# Minibinder substitutions against a Deinococcus DUF4129 protein

The target is a DUF4129 domain-containing protein from Deinococcus, possibly a single domain of it.

Target sequence: RPALAFVRRRALPPDPALLALHDLSTRLRLPRGPGETPTAYAERAAAHSPQQAPLLRDIARRFNALRYGPQASPEELRQLQALVRQVRRTERT

Starting binder: MMSLEEIEEVLEDASNYYSDKINELENAGDESEESKREIAKNEPKHYVAASALMRVEALLAAEAAQ

Predicted complex (target, then binder):
């Protein structure tokens, strides 16, 4: 029925991979710039947190593979998310 | 009542809480069905908190840009 259809409004959920990248930026307290590619961000983040540089670069590689690679999968997404959870948080001042 | 900055802090704390619970369960390496169910309970809670946080961050950025 048309009247019931308009009552159910839903915002589109955010892309989970983009959400994972945003979560990374929050953990580092280092915002990603407009138009900054994940690779460029990871290099800037690695300079900011050198002890975590291999992890940060791996996160960017996996993000790009998930977004632009031949096979995106729920397992690849879970692996990206798990890597982001391992990032050491920058302390809140 | 609450400023966007205060909402941001609450949402960040919530997101971190659920993220840490998931990370702890994953690191324990327990493959039981109960552990998997507990992870599954926390995943949507983390998703909601993190999504709301992302939206609040966008609002704050728009405010700063005028």
């Amino acid at each position: 029925r048309p009247a019931l259809a308009f009552v159910r409004r839903r915002a589109l959920p955010p892309d989970p991979a983009l959400l994972a990248l945003h979560d990374l930026s929050t953990r580092l307290r280092l915002p990603r710039g407009p138009g900054e590619t994940p690779t460029a961000y990871a290099e800037r983040a690695a300079a900011h947190s050198p002890q975590q540089a291999p992890l940060l670069r791996d996160i960017a590689r996996r993000f790009n593979a998930l977004r632009y690679g031949p096979q995106a999968s729920p397992e690849e997404l879970r692996q990206l998310q798990a890597l982001v959870r391992q990032v050491r948080r920058t302390e809140r001042t | 009542m609450m400023s966007l900055e205060e909402i941001e802090e609450v949402l960040e704390d919530a997101s971190n809480y659920y993220s840490d619970k998931i990370n702890e369960l994953e690191n324990a390496g327990d493959e039981s069905e109960e552990s998997k169910r507990e992870i599954a309970k926390n995943e949507p809670k983390h998703y909601v908190a993190a999504s709301a946080l992302m939206r609040v961050e966008a609002l704050l950025a728009a405010e700063a840009a005028q």

All structures and binding effects here are computational predictions, with no experimental measurements behind them.

## 1. E26→L

Predicted binding is much weaker with E26→L than in the starting design, which serves as the reference. On the binder's first helix, E26 forms a salt bridge with target R85. Leucine cannot pair with that charge, a likely reason for the loss, though the mutant cannot be placed reliably on the target.

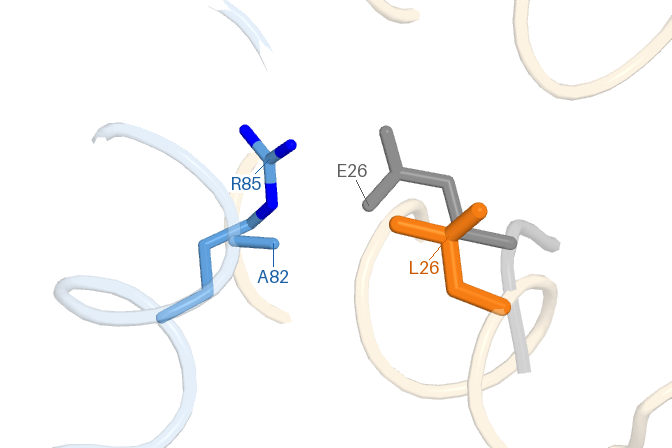
E26→L near target A82 and R85, with the old side chain in gray, the new one in orange and target residues in blue. Throughout, dashed lines are the polar contacts of just the one model drawn; some don't hold up in repeat predictions, and the text doesn't count them.

## 2. M54→Q

M54→Q, on the binder's second helix, weakens predicted binding. Glutamine lies against target L19 and H22 just as methionine does, and binder R55 gains a hydrogen bond to the backbone of target L12. The polar amide is probably a poorer partner for this largely nonpolar patch.

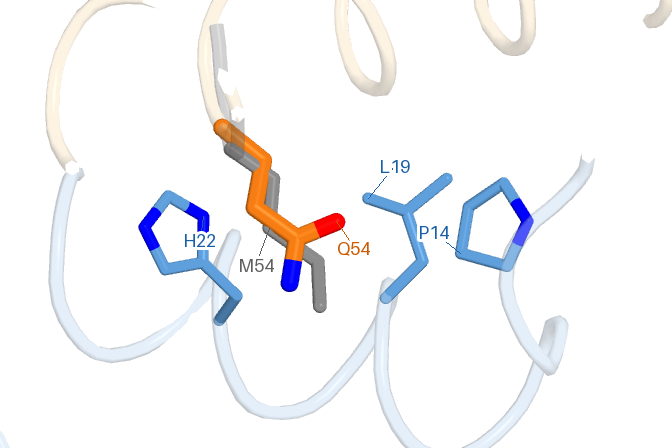
M54→Q with target P14, L19 and H22.

## 3. E26→R

With E26→R, predicted binding is far weaker, and no trustworthy pose emerges. The substitution puts a positive charge where glutamate pairs with target R85. Since neutral leucine also fares badly, losing the salt bridge may matter more than any added repulsion.

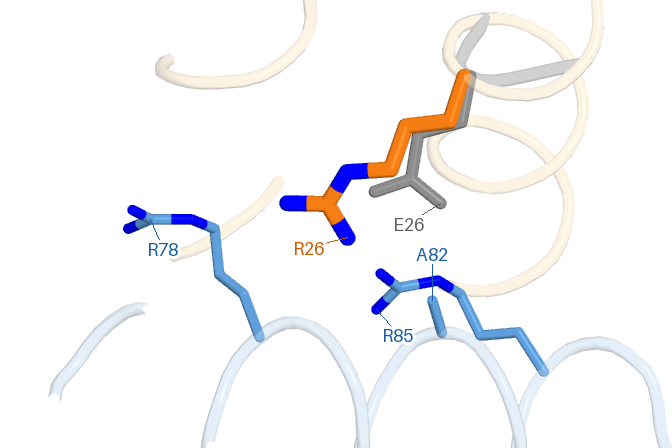
E26→R laid onto the reference pose, with target R78, A82 and R85.

## 4. S19→K

S19→K makes predicted binding much weaker. The serine, on the first helix, hydrogen-bonds to target R27. Lysine would bring a positive charge toward that arginine and may be repelled, but the modelled complex is too uncertain to show its contacts.

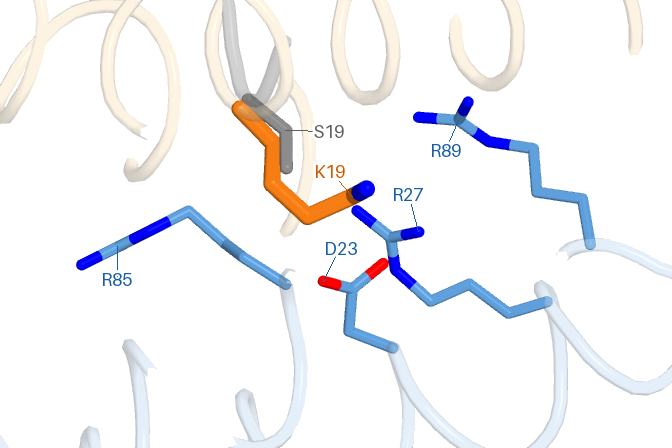
S19→K laid onto the reference pose, with target D23, R27, R85 and R89.

## 5. M54→R

The M54→R mutant has far weaker predicted binding. Arginine still reaches target L19 and H22, while binder S51 loses its contact with target P14. A charged group seems to suit this patch even less than glutamine's neutral amide.

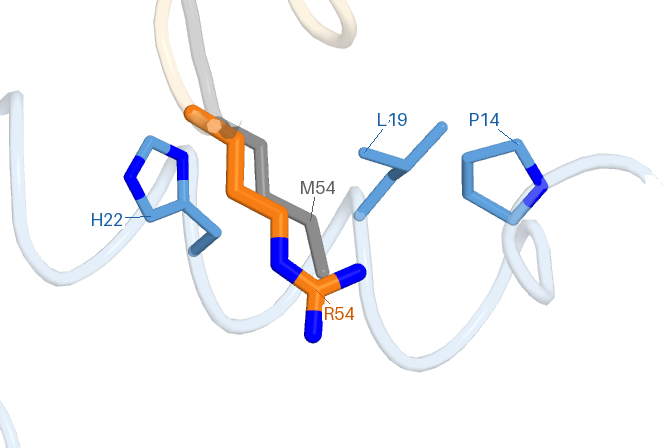
M54→R with target P14, L19 and H22.

## 6. S19→N

Predicted binding is about the same with S19→N, and the reference keeps serine. Asparagine gives up the hydrogen bond to target R27 and rests against target R85 instead. That bond appears replaceable, so its loss alone is unlikely to explain the lysine result.

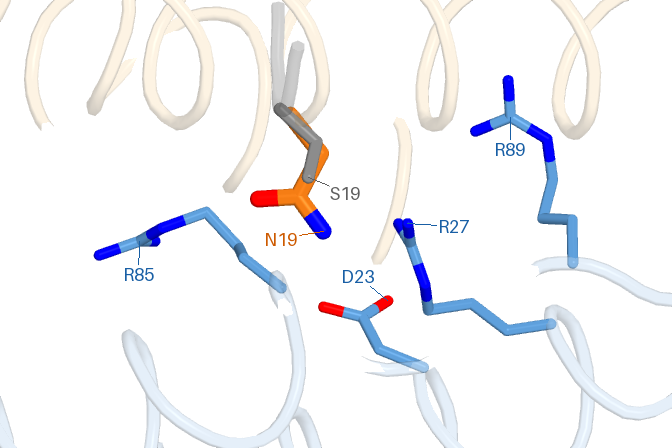
S19→N with target D23, R27, R85 and R89.

## 7. H46→R

H46→R gives weaker predicted binding. Histidine, on the second helix, only grazes target D23, and arginine makes similarly marginal contact with target Q81, forming no salt bridge to the aspartate. These faint contacts do not explain the result.

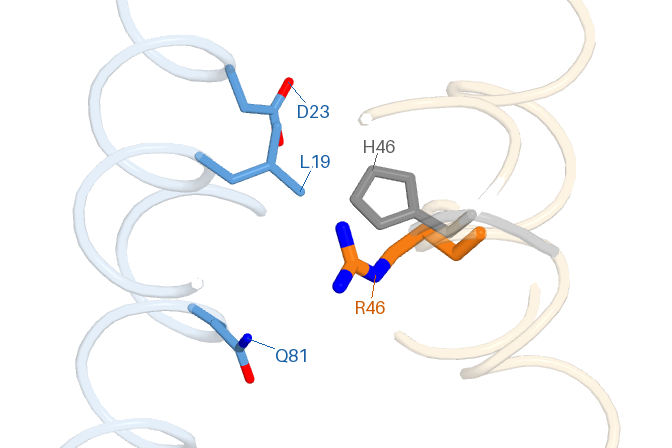
H46→R with target L19, D23 and Q81.

## 8. E12→W

E12→W leaves predicted binding much weaker. From the first helix, E12 lies against target T26 and forms salt bridges with R29 and R92 in the target's loops. Tryptophan removes the charge and adds considerable bulk. Either could be responsible, as the mutant has no dependable pose to inspect.

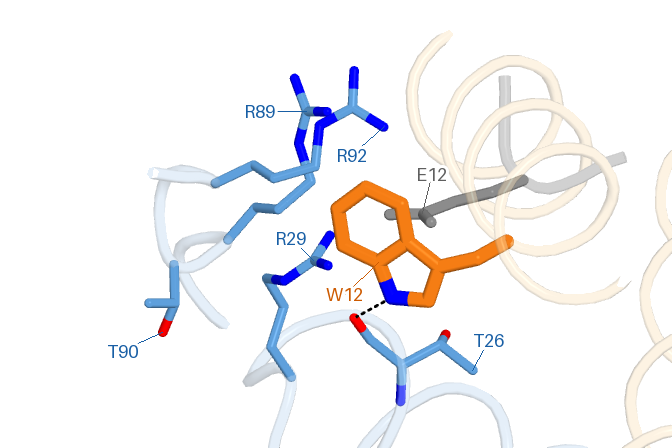
E12→W with target T26, R29, R89, T90 and R92.

## 9. E57→Q

Predicted binding is stronger with E57→Q, and this mutant becomes the reference. Glutamate, near the end of the second helix, simply rests on target H22, whereas glutamine hydrogen-bonds to it. The two side chains are similar in size, which suggests that a neutral amide suits this histidine better than a carboxylate does.

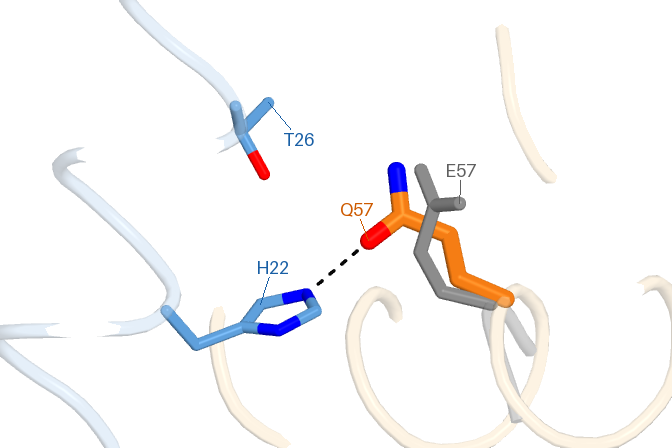
E57→Q with target H22 and T26.

## 10. E43→Y

E43→Y results in weaker predicted binding. E43, on the second helix, has no consistent target contact, while tyrosine packs against target P16 and L19 and hydrogen-bonds to target Q81.

The binder also shifts. Its E8 gains a salt bridge to target R29, its N23 a hydrogen bond to target R85, and its H46 a contact with target L19. Meanwhile, binder E12 leaves target T26, binder A50 leaves target L19, and binder Y47 loses its hydrogen bond to the target's P14 backbone. The new contacts apparently do not repay the disruption.

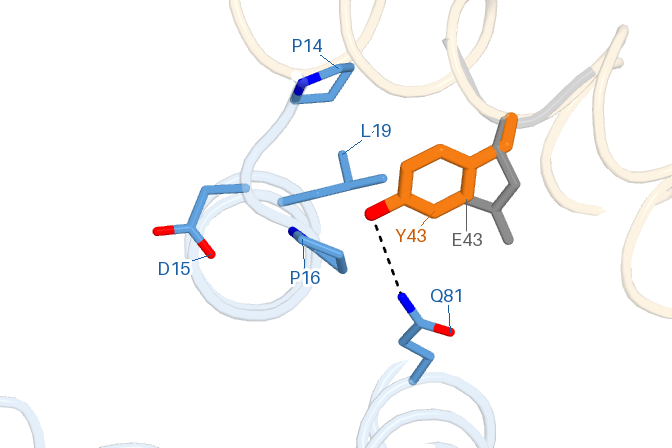
E43→Y with the old binder laid onto the new pose, showing target P14, D15, P16, L19 and Q81.

## 11. M54→S

Predicted binding becomes weaker with M54→S. In the current reference, methionine spans target P14, L19 and H22, but the short serine reaches only H22. Together with the glutamine and arginine mutants, this suggests that the site favors a side chain both long and nonpolar.

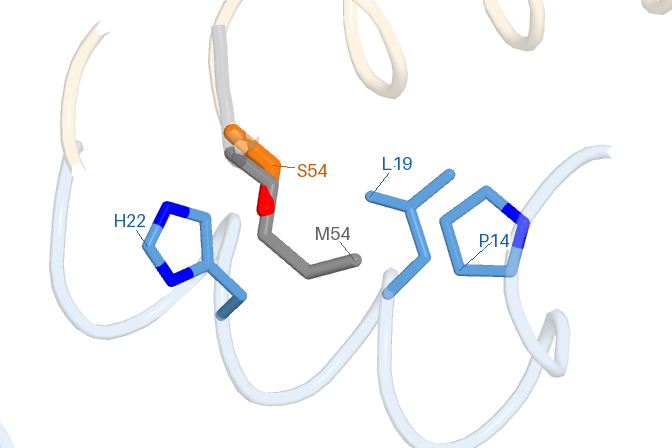
M54→S with target P14, L19 and H22.

## 12. Q57→V

Q57→V makes predicted binding far weaker. Valine touches target H22 but cannot hydrogen-bond to it. As with the original glutamate, contact alone seems to be worth less than glutamine's bond. Valine's branched side chain is also less favorable in a helix, which may add to the cost.

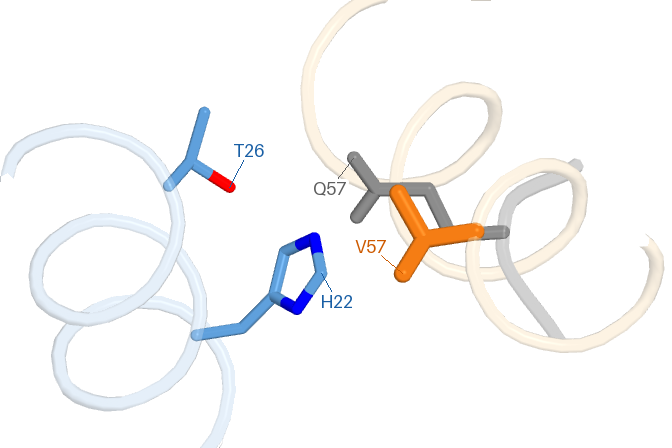
Q57→V with target H22 and T26.

## 13. S19→Q

S19→Q leaves predicted binding essentially unchanged, so serine stays. Glutamine keeps the hydrogen bond to target R27 and adds one to target D23. The extra bond may merely offset the cost of immobilizing a longer side chain and separating it from water.

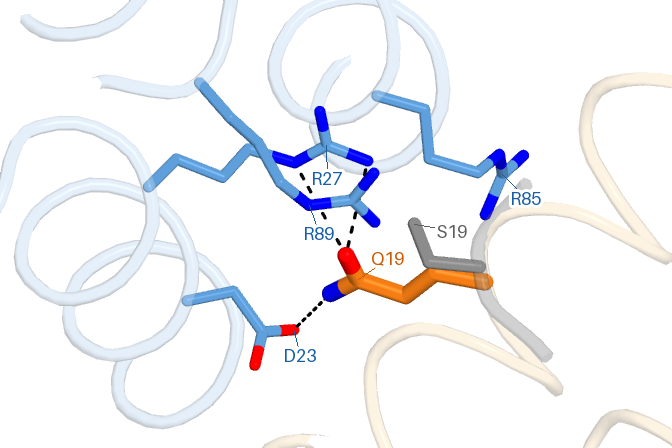
S19→Q with target D23, R27, R85 and R89.

## 14. D13→Y

The D13→Y mutant shows weaker predicted binding. Aspartate, on the first helix, forms a salt bridge with target R92, while tyrosine finds no stable partner. Binder D20 gains a salt bridge to target R27 and binder L53 meets target T26, but hydrogen bonds disappear between binder N16 and target R89 and between binder Y47 and the target's P14 backbone. The missing charge pair is the most direct explanation.

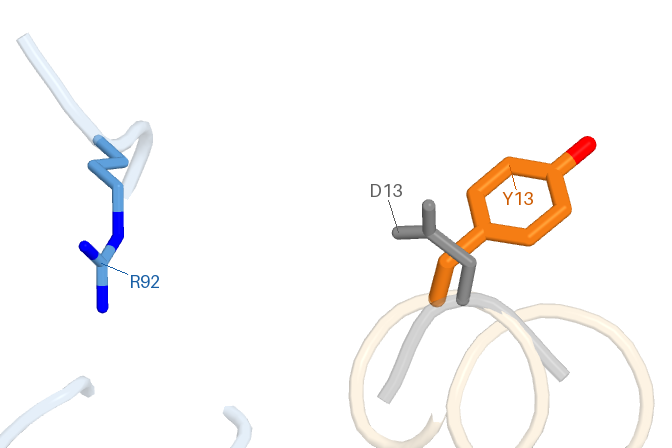
D13→Y with target R92.

## 15. N23→K

N23→K yields stronger predicted binding and is carried into the reference. Asparagine, on the first helix, lies against target R85 and hydrogen-bonds to its backbone. Lysine keeps only the packing, while binder N27 gains a hydrogen bond to target Q86. That bond may contribute, as may lysine's greater preference for helices, but the contacts do not settle the cause.

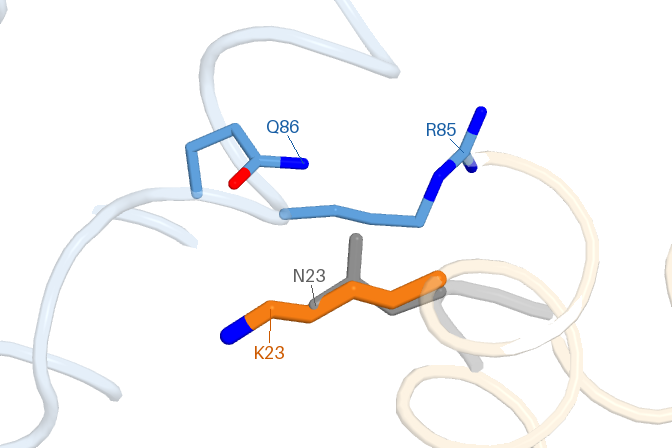
N23→K with target R85 and Q86.

## 16. N16→E

Predicted binding hardly changes with N16→E, and the substitution is not kept. Asparagine, on the first helix, touches and hydrogen-bonds to target R89. Glutamate stays against it and forms salt bridges with target R29, R89 and R92. Binder E12 now packs against target R92, but binder E9 loses its salt bridge there. Another acid may largely compete for arginines that already have partners.

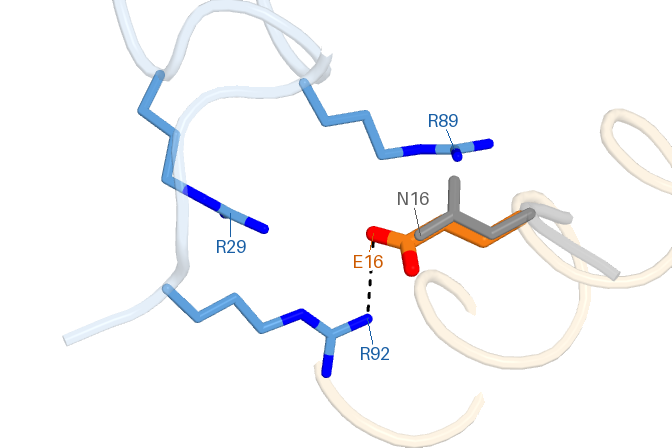
N16→E with target R29, R89 and R92.

## 17. N16→L

With N16→L, predicted binding is stronger, making this mutant the reference. Leucine gives up the hydrogen bond to target R89 but packs against target T26, R27 and R89. Arginine has a hydrocarbon stem beneath its charged tip, and covering such surfaces probably pays better here than the polar contacts of asparagine or glutamate.

Elsewhere, binder E9 packs against target R92 and binder D20 gains a salt bridge to target R27. The gain comes despite binder K23 approaching the like-charged target R27, and binder Y47 and S51 losing their respective hydrogen bond and packing with target P14.

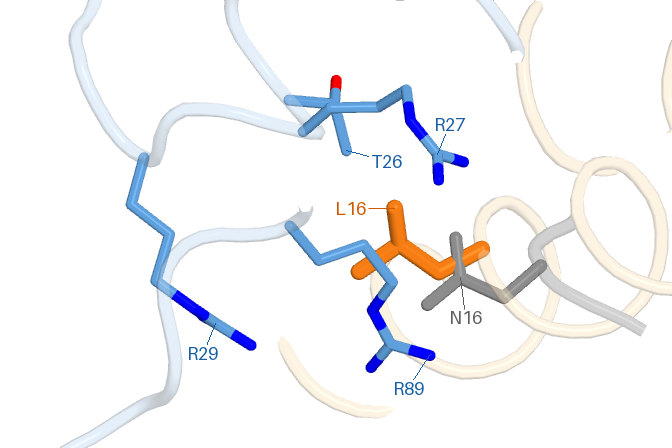
N16→L with target T26, R27, R29 and R89.

## What the predictions favor

The best design carries N16→L/N23→K/E57→Q. Its predicted binding is much stronger than the starting design's, and its interface is modelled with confidence.

Final binder: MMSLEEIEEVLEDASLYYSDKIKELENAGDESEESKREIAKNEPKHYVAASALMRVQALLAAEAAQ

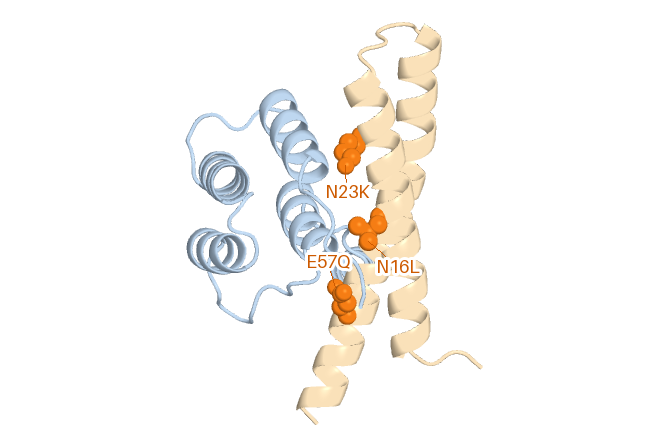
The final complex, with the target in pale blue, the binder in pale orange and side chains that differ from the start as orange spheres.

On the binder's first helix, the predictions favor acids facing the target's arginines. Binder E9, E12 and D13 pair with target R92, and E12 also reaches target R29. Binder D20 pairs with target R27 and R89, and binder E26 with target R85. Among these acids, leucine suits binder position 16, neutral polar residues suit 19, and lysine is preferred to asparagine at 23.

On the second helix, the predictions favor nonpolar cover for target L19, H22 and T26, supplied by binder Y47, A50, L53 and M54. Methionine is the best residue tried at 54, although it touches only target H22 in the final model. Glutamine at binder position 57 supplies a hydrogen bond to that histidine.

The changes to avoid in the binder are removing the acids at 12, 13 or 26, placing lysine at 19 or arginine at 46, and putting polar or charged residues at 54. Valine at 57 and the pose-shifting tyrosine at 43 are also disfavored. Added contacts do not by themselves mean stronger predicted binding, especially when they displace existing ones.